User: The target is a BON domain-containing protein from Rhodobacterales: MTKSRWHIARDGDTLTLSRLARARFDVSASTELPDGGRLAVAQQVRQDMWRALQTLRGFAPVVTVCRQGGVLHVTAGGQVDGPVAKAHVQAAIQGVLDDPTRRARWLRHANRGRAAA

The starting nanobody is: QVQLQESGGGLVQAGGSLKLSCTASGLTSDANSLGWFRQIARKKREFVASIFNNSPYPNYLDSVKGRFIISRDDAKNTLYLQMNSLKPEDTAVYYCAAREIYVSGSGPRLTDYWGQGTQVTVSS

Computed backbone of the complex, before any changes:
């Protein structure tokens, strides 16, 4: 039995990757990316967000990727236990989403073997 | 009620430029994406460009990168598309689009709005 199970749900154009079976956003930030593989984007964003927030107690990550109009809308965040400085946490998540080096890596990974046009 | 109104379309010779404008009223969400789509006759509507909030990362269709520049002026509620080095294959009806995003505990909800379109015709 693995201890690192992640839940993946697909509902139409939206893919949800979550630590807990029931995904909840107590904190969140959003960005948009060029079209690409939704799961690959979600996994890359989750990894970078989790690393950036590893000192946040009781954090259960959630990433949603919604494909519409040739663009991916990405919402990253998740559930937190107890009171948090919400604005501070959301700014940290936004910093991950806006980092140009991370964004370039996500797009390269998401576009392996795919047409992104 | 969200309303989008395009302007600036017209006829231009190949190599020329046009600047499209879209005034957006009634946006209520602090999280929104504004963009341009186009429909070439007898083809599906295709994505051209978009910009999410104040992001420094606009998105472009590959075939327009380096020629088209999207920008938004939130104080004027106006979206722009500067189209340079126009080609006959850029001939299309150009639509302004808005997406409002609301995030609740259960996740994001997205609502899309469309303008009526403005014709751009590029002659050879």
């Amino acid at each position: 039995m693995t201890k690192s199970r992640w839940h993946i749900a697909r509902d139409g154009d939206t893919l949800t990757l979550s630590r807990l079976a029931r995904a909840r956003f107590d904190v969140s930030a959003s960005t948009e990316l060029p079209d690409g593989g939704r799961l690959a984007v979600a996994q890359q964003v989750r990894q970078d967000m989790w690393r950036a927030l590893q000192t946040l107690r009781g954090f259960a990550p959630v990433v949603t990727v919604c494909r519409q109009g040739g663009v991916l809308h990405v919402t990253a965040g998740g559930q937190v236990d107890g009171p948090v400085a919400k604005a501070h946490v959301q700014a940290a998540i936004q910093g991950v989403l806006d980092d140009p080096t991370r964004r370039a890596r996500w797009l390269r990974h998401a576009n392996r073997g795919r047409a992104a046009a | 009620q969200v309303q989008l109104q395009e302007s600036g379309g017209g006829l231009v010779q190949a190599g020329g430029s046009l600047k499209l404008s879209c005034t957006a009223s009634g946006l209520t969400s602090d999280a929104n994406s504004l963009g341009w789509f186009r429909q070439i006759a007898r083809k599906k509507r295709e994505f051209v460009a978009s910009i999410f909030n104040n992001s420094p990362y606009p998105n472009y269709l590959d075939s327009v990168k380096g020629r088209f520049i999207i920008s938004r002026d939130d104080a004027k509620n106006t979206l722009y598309l500067q189209m340079n080095s126009l080609k006959p294959e850029d001939t299309a009806v150009y639509y302004c689009a808005a997406r409002e995003i609301y995030v609740s505990g259960s996740g994001p909800r997205l609502t899309d709005y469309w303008g009526q379109g403005t014709q751009v015709t590029v002659s050879s």

Where does it sit?

Expert: All structures and binding outcomes here are computed predictions, not measurements. Nanobody numbering is sequential along the chain.

The site is mostly strand surface, including target S30, E32, T64, C66, Q68, H73 and T75. The nanobody's CDR3 runs across it to the target's F25 loop. CDR1 and CDR2 meet target E32, and CDR2 also reaches helical residues D98, P100 and R103. Framework F37 and F47 cover the target's turn around G69.

User: Binder S104, in CDR3, only grazes target F25. What does S104Y do?

Expert: The variant is predicted to bind more tightly and becomes the running best. Y104 also just grazes F25, and binder L110 loses its contact with target C66, so the contacts don't explain the gain.

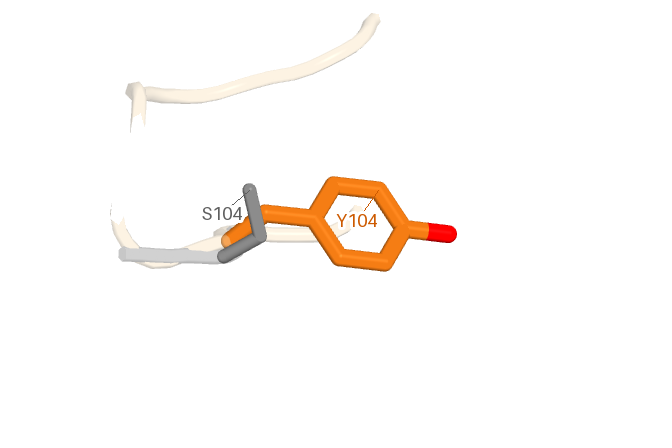
Close-up of S104Y, with the old side chain gray and the new one orange; target residues, blue in these views, are too distant to appear. Dashes in these pictures mark polar contacts in a single prediction; the description keeps to bonds found in a majority of the models.

User: What about S33D, P108Y and L110F together? In CDR1, S33 hydrogen-bonds to target E32, while CDR3's P108 and L110 rest on target T64 and H73.

Expert: Predicted binding is far weaker, and the model cannot place the nanobody reliably. Aspartate may repel E32, or tyrosine may crowd the area around T64, but the three effects cannot be separated.

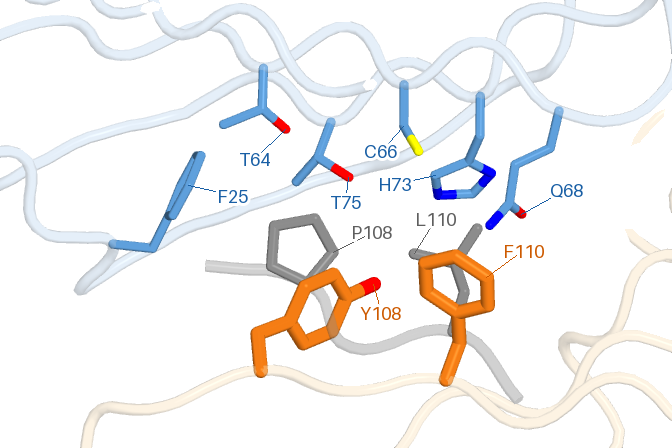
P108Y and L110F, overlaid on the earlier pose, with target T64, C66, Q68 and H73.

User: And L110Q alone, at that contact with target H73?

Expert: This variant is expected to bind far more weakly than the running best, with no dependable placement. Glutamine is close to leucine in size but polar, which suggests that this patch needs a hydrophobic partner.

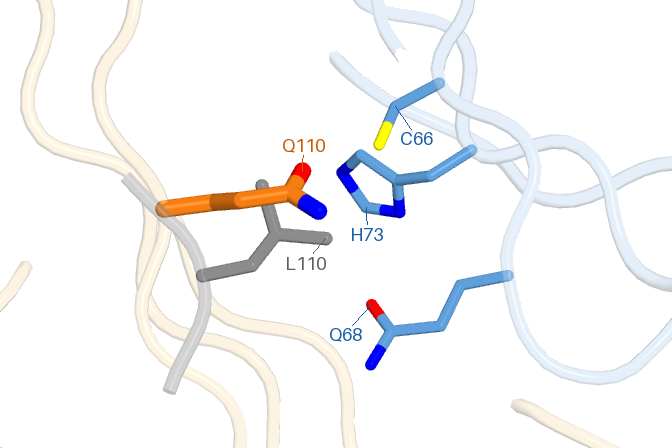
L110Q beside target C66, Q68 and H73.

User: CDR3's I101 also lies against target H73. How does I101L fare?

Expert: It is predicted to bind more weakly. L101 leaves H73 and only brushes target S30, and binder F52 loses H73 too. New hydrogen bonds, from binder S50 to target E32 and binder R99 to H73, don't compensate. Both side chains are hydrophobic, so isoleucine's branch near the backbone probably gives the better fit.

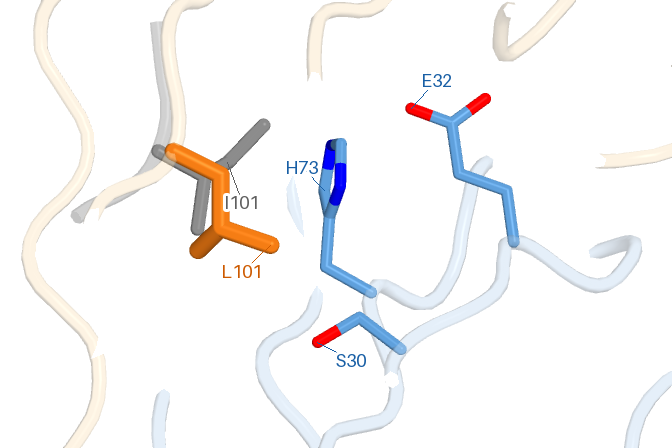
I101L with target S30, E32 and H73.

User: G107, in CDR3, makes glancing contact with target F25. What happens with G107S?

Expert: The prediction is weaker binding. S107 touches F25 just as lightly, and binder S50 gains a hydrogen bond to target E32. These contacts offer no explanation, though the loop may need a backbone shape that glycine adopts more easily.

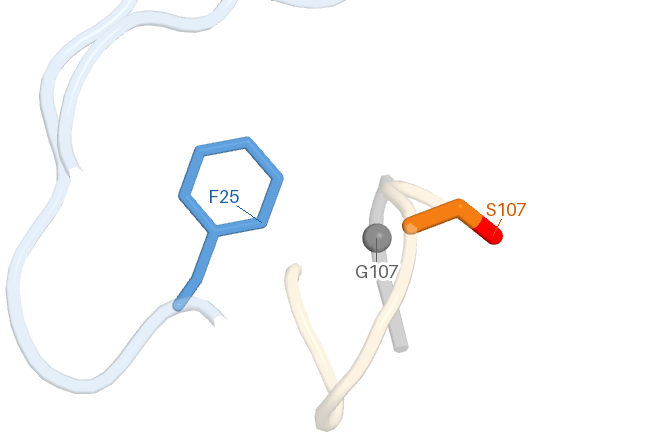
G107S near target F25.

User: Take F52G, I101T and V103L. CDR2's F52 covers target S30, T31, E32 and H73. In CDR3, I101 meets H73, and V103 meets target F25 and T75.

Expert: Together they are modelled as binding far more weakly, and no convincing complex emerges. Glycine removes a broad aromatic surface and threonine makes an H73 contact more polar. Lost packing is a plausible cause, though no single substitution can be blamed.

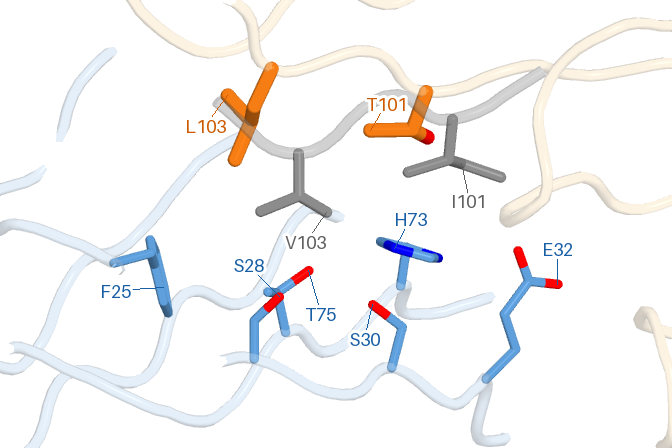
V103L and I101T, overlaid on the earlier pose, with target F25, S30, H73 and T75.

User: What does Y104R do, given that Y104 only skims target F25?

Expert: The variant is predicted to bind more weakly, so tyrosine stays. R104 makes no lasting contact with the target. Tyrosine outperforms both serine and arginine with little direct contact, so it may help by shaping CDR3.

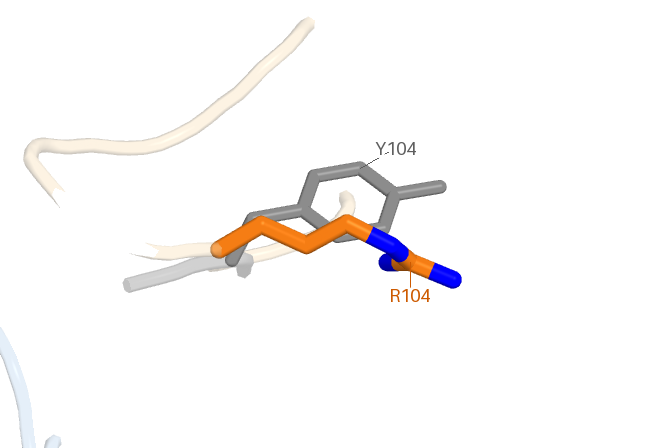
Close-up of Y104R, with no target residue near enough to draw.

User: How about G105S, S106D and L110F, all in CDR3? G105 forms a backbone-to-backbone hydrogen bond with target F25, S106 has no persistent target contact, and L110 leans on target H73.

Expert: This combination is predicted to bind more tightly, and all three substitutions join Y104 in the running best. S105 keeps the backbone bond, D106 stays clear of the target, and F110 spans target C66, Q68 and H73.

The ring's wider coverage is the most visible explanation and fits the hydrophobic preference suggested by L110Q, but its contribution isn't isolated. It does make L110F a less likely culprit in the earlier variant with S33D and P108Y.

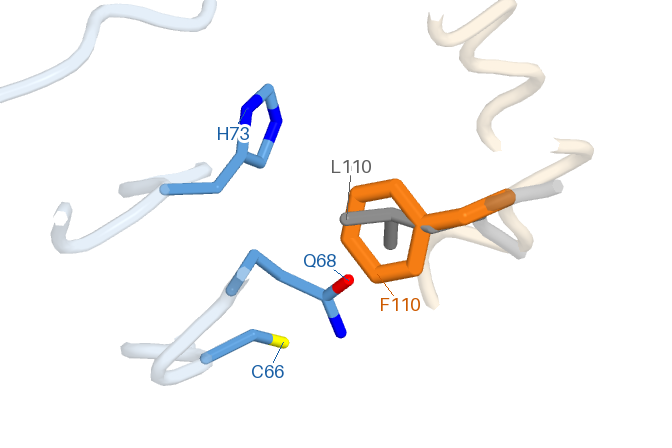
L110F with target C66, Q68 and H73.

User: CDR3's R99 lies along target Q68 and hydrogen-bonds to it. What comes of R99Y?

Expert: Binding is predicted to be weaker. Y99 still touches Q68 but lacks the hydrogen bond, and binder F52 loses target H73. Binder S50 and N59 gain hydrogen bonds to target E32, and N59 reaches target P34, without making up the difference. Arginine's long, hydrogen-donating side chain seems to suit the Q68 amide better.

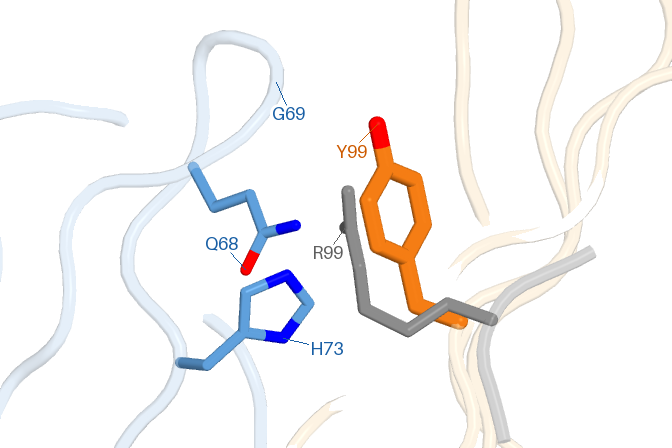
R99Y with target Q68, G69 and H73.

User: And R99L, replacing the same partner of target Q68?

Expert: That is expected to bind far more weakly. L99 contacts target H73 instead, and the nanobody shifts. Binder F52 loses H73, N59 loses its contact with target V71, and F110 loses Q68. Tyrosine at least reaches Q68, so contact there may help hold the whole interface in register.

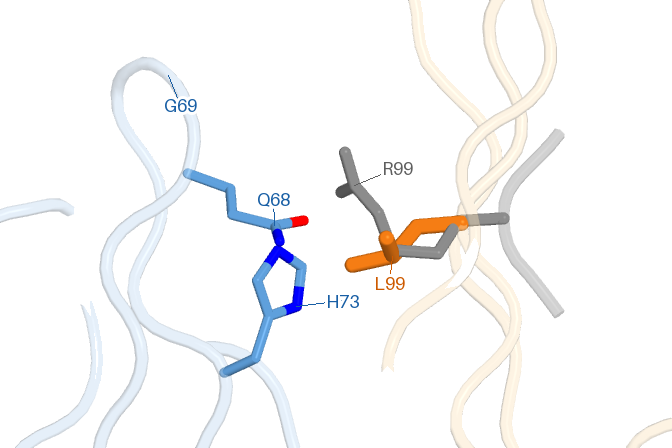
R99L with target Q68, G69 and H73.

User: P108 sits against target T64. What is the effect of P108R?

Expert: The model predicts far weaker binding. R108 hydrogen-bonds to target T64 and T75 and presses against T75, while binder S50 bonds to target E32. However, binder V103 loses T75 and F110 loses target Q68. The long side chain may displace its neighbours, and the loop may miss proline's rigidity. Added hydrogen bonds need not make a better interface.

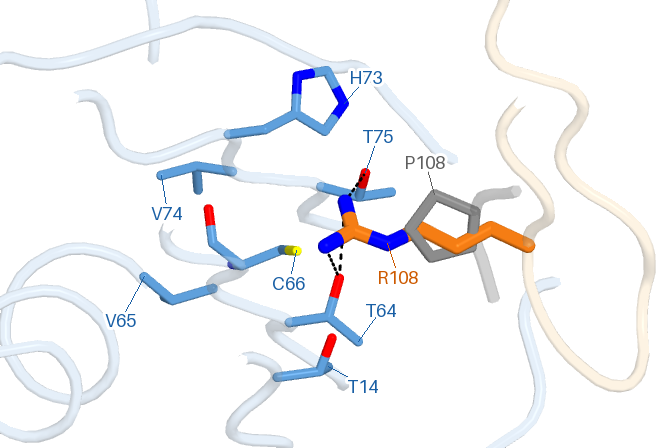
P108R with target T64, C66, H73 and T75.

User: Consider N59H, G107S and F110V. CDR2's N59 touches target V71, G107 brushes target F25, and F110 covers target C66, Q68 and H73.

Expert: The variant is predicted to bind far more weakly, with its position on the target left uncertain. G107S is already unfavourable alone in an earlier design, and valine is probably too small to cover what F110 does. Histidine's part is unknown.

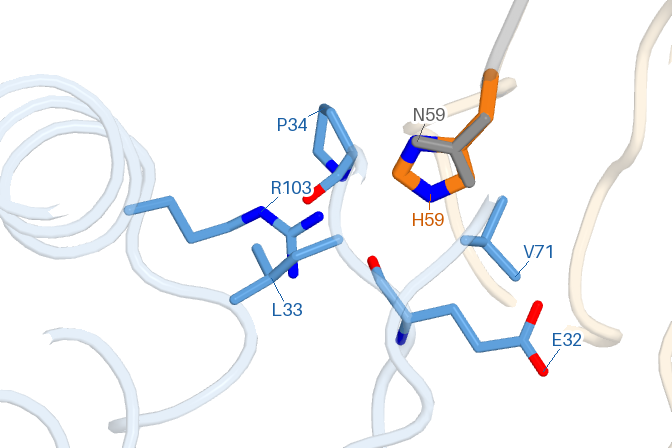
N59H, overlaid on the earlier pose, with target E32, P34 and V71.

User: What about F52S, I101L and V103I? F52 spans target S30 through E32 plus H73, I101 adjoins H73, and V103 contacts target F25 and T75.

Expert: Weaker binding is predicted. S52 keeps only E32, L101 merely skims S30, and I103 retains T75 but trades F25 for target S28. Binder S50 and N54 gain hydrogen bonds to target E32 and S30, and binder P56 replaces Y57 in packing against target D98. Two residues have left H73, a likely cost, although I101L's earlier result means it could account for the decline by itself.

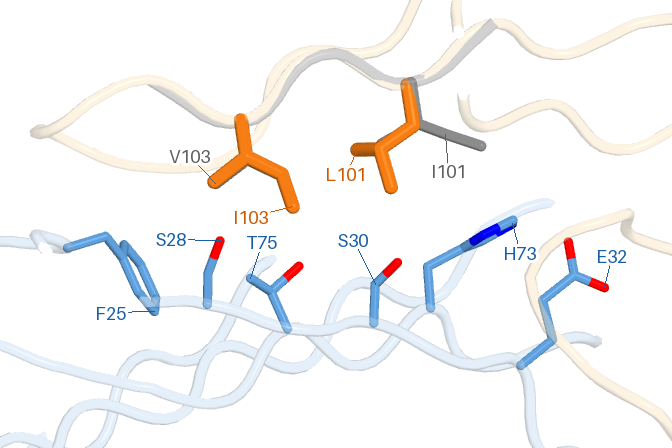
V103I and I101L with target F25, S28, S30, H73 and T75.

User: How does R99E change things, where arginine hydrogen-bonds to target Q68?

Expert: It is predicted to bind far more weakly, and the model finds no trustworthy arrangement. Glutamate is shorter, cannot donate arginine's hydrogen bonds, and may be repelled by nearby target E32. Like tyrosine and leucine, it points to a need for both reach and suitable polarity.

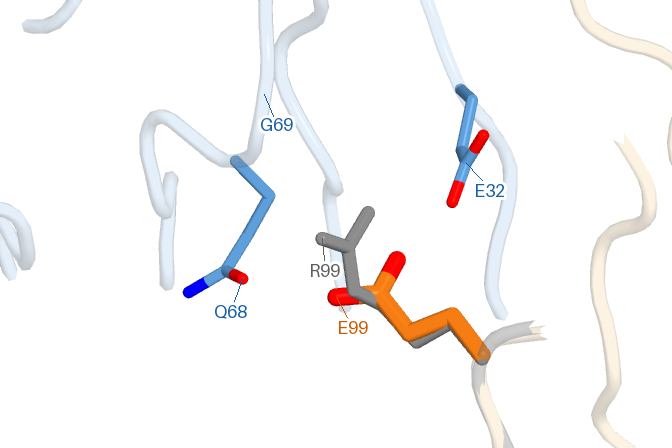
R99E, overlaid on the earlier pose, with target E32, Q68 and G69.

User: And Y104S, P108F and F110L? Y104 grazes target F25, P108 rests on target T64, and F110 lies across target C66, Q68 and H73.

Expert: Predicted binding is far weaker. None of the new residues holds a target contact, and the nanobody moves. Binder F37 loses target G69, while F52 and I101 both lose H73. Two substitutions undo changes from improved variants and the third puts bulk in place of proline, so any of them could contribute.

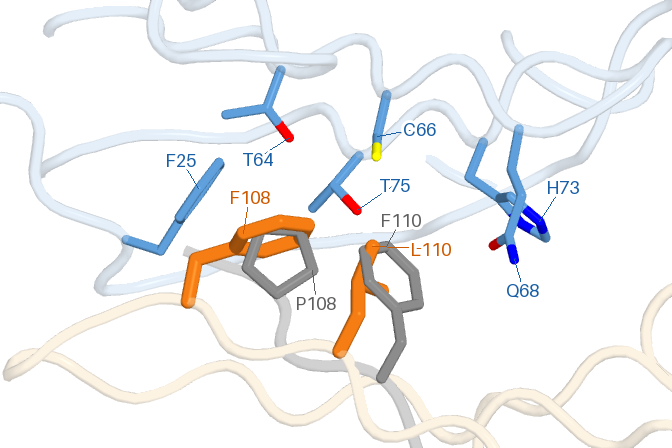
P108F and F110L with target T64, C66, Q68 and H73.

User: Which design is best overall?

Expert: The one carrying S104Y, G105S, S106D and L110F. It is predicted to bind far more tightly than the start, with a confidently modelled interface.

Its sequence is: QVQLQESGGGLVQAGGSLKLSCTASGLTSDANSLGWFRQIARKKREFVASIFNNSPYPNYLDSVKGRFIISRDDAKNTLYLQMNSLKPEDTAVYYCAAREIYVYSDGPRFTDYWGQGTQVTVSS

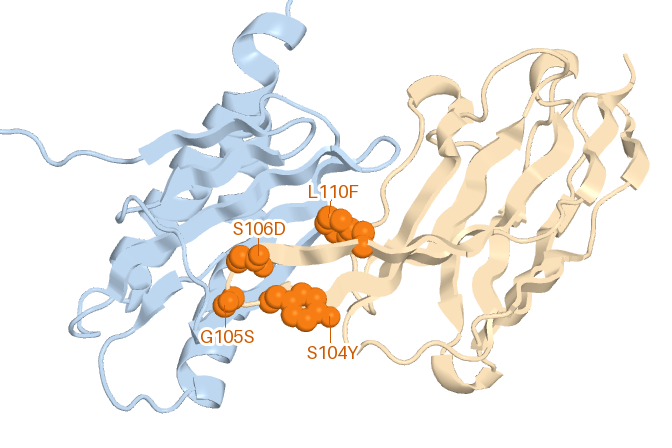
The final complex, with the target pale blue, the binder pale orange and side chains that differ from the start as orange spheres.

User: What does this target want from a binder?

Expert: The predictions favor close packing around target H73 by binder F52, I101 and F110: two aromatic rings and a branched hydrophobic side chain. They favor arginine at binder 99 to hydrogen-bond with target Q68. Within CDR3, they prefer compact P108 against target T64, glycine at 107 and tyrosine at 104, the last two for reasons the contacts leave open.

The best design also keeps V103 against target F25 and T75, the backbone bond from 105 to F25, S33 bonded to target E32, Y57 on the target helix, and F37, F47 and N59 around the target's turn. None of these is tested alone.

The predictions argue against glutamine at binder 110, leucine at 101, bulky residues at 108, and aromatic, aliphatic or acidic replacements for R99. They also discourage trading established packing for extra hydrogen bonds, since the variants that gain one from binder S50 to target E32 all come out with weaker predicted binding.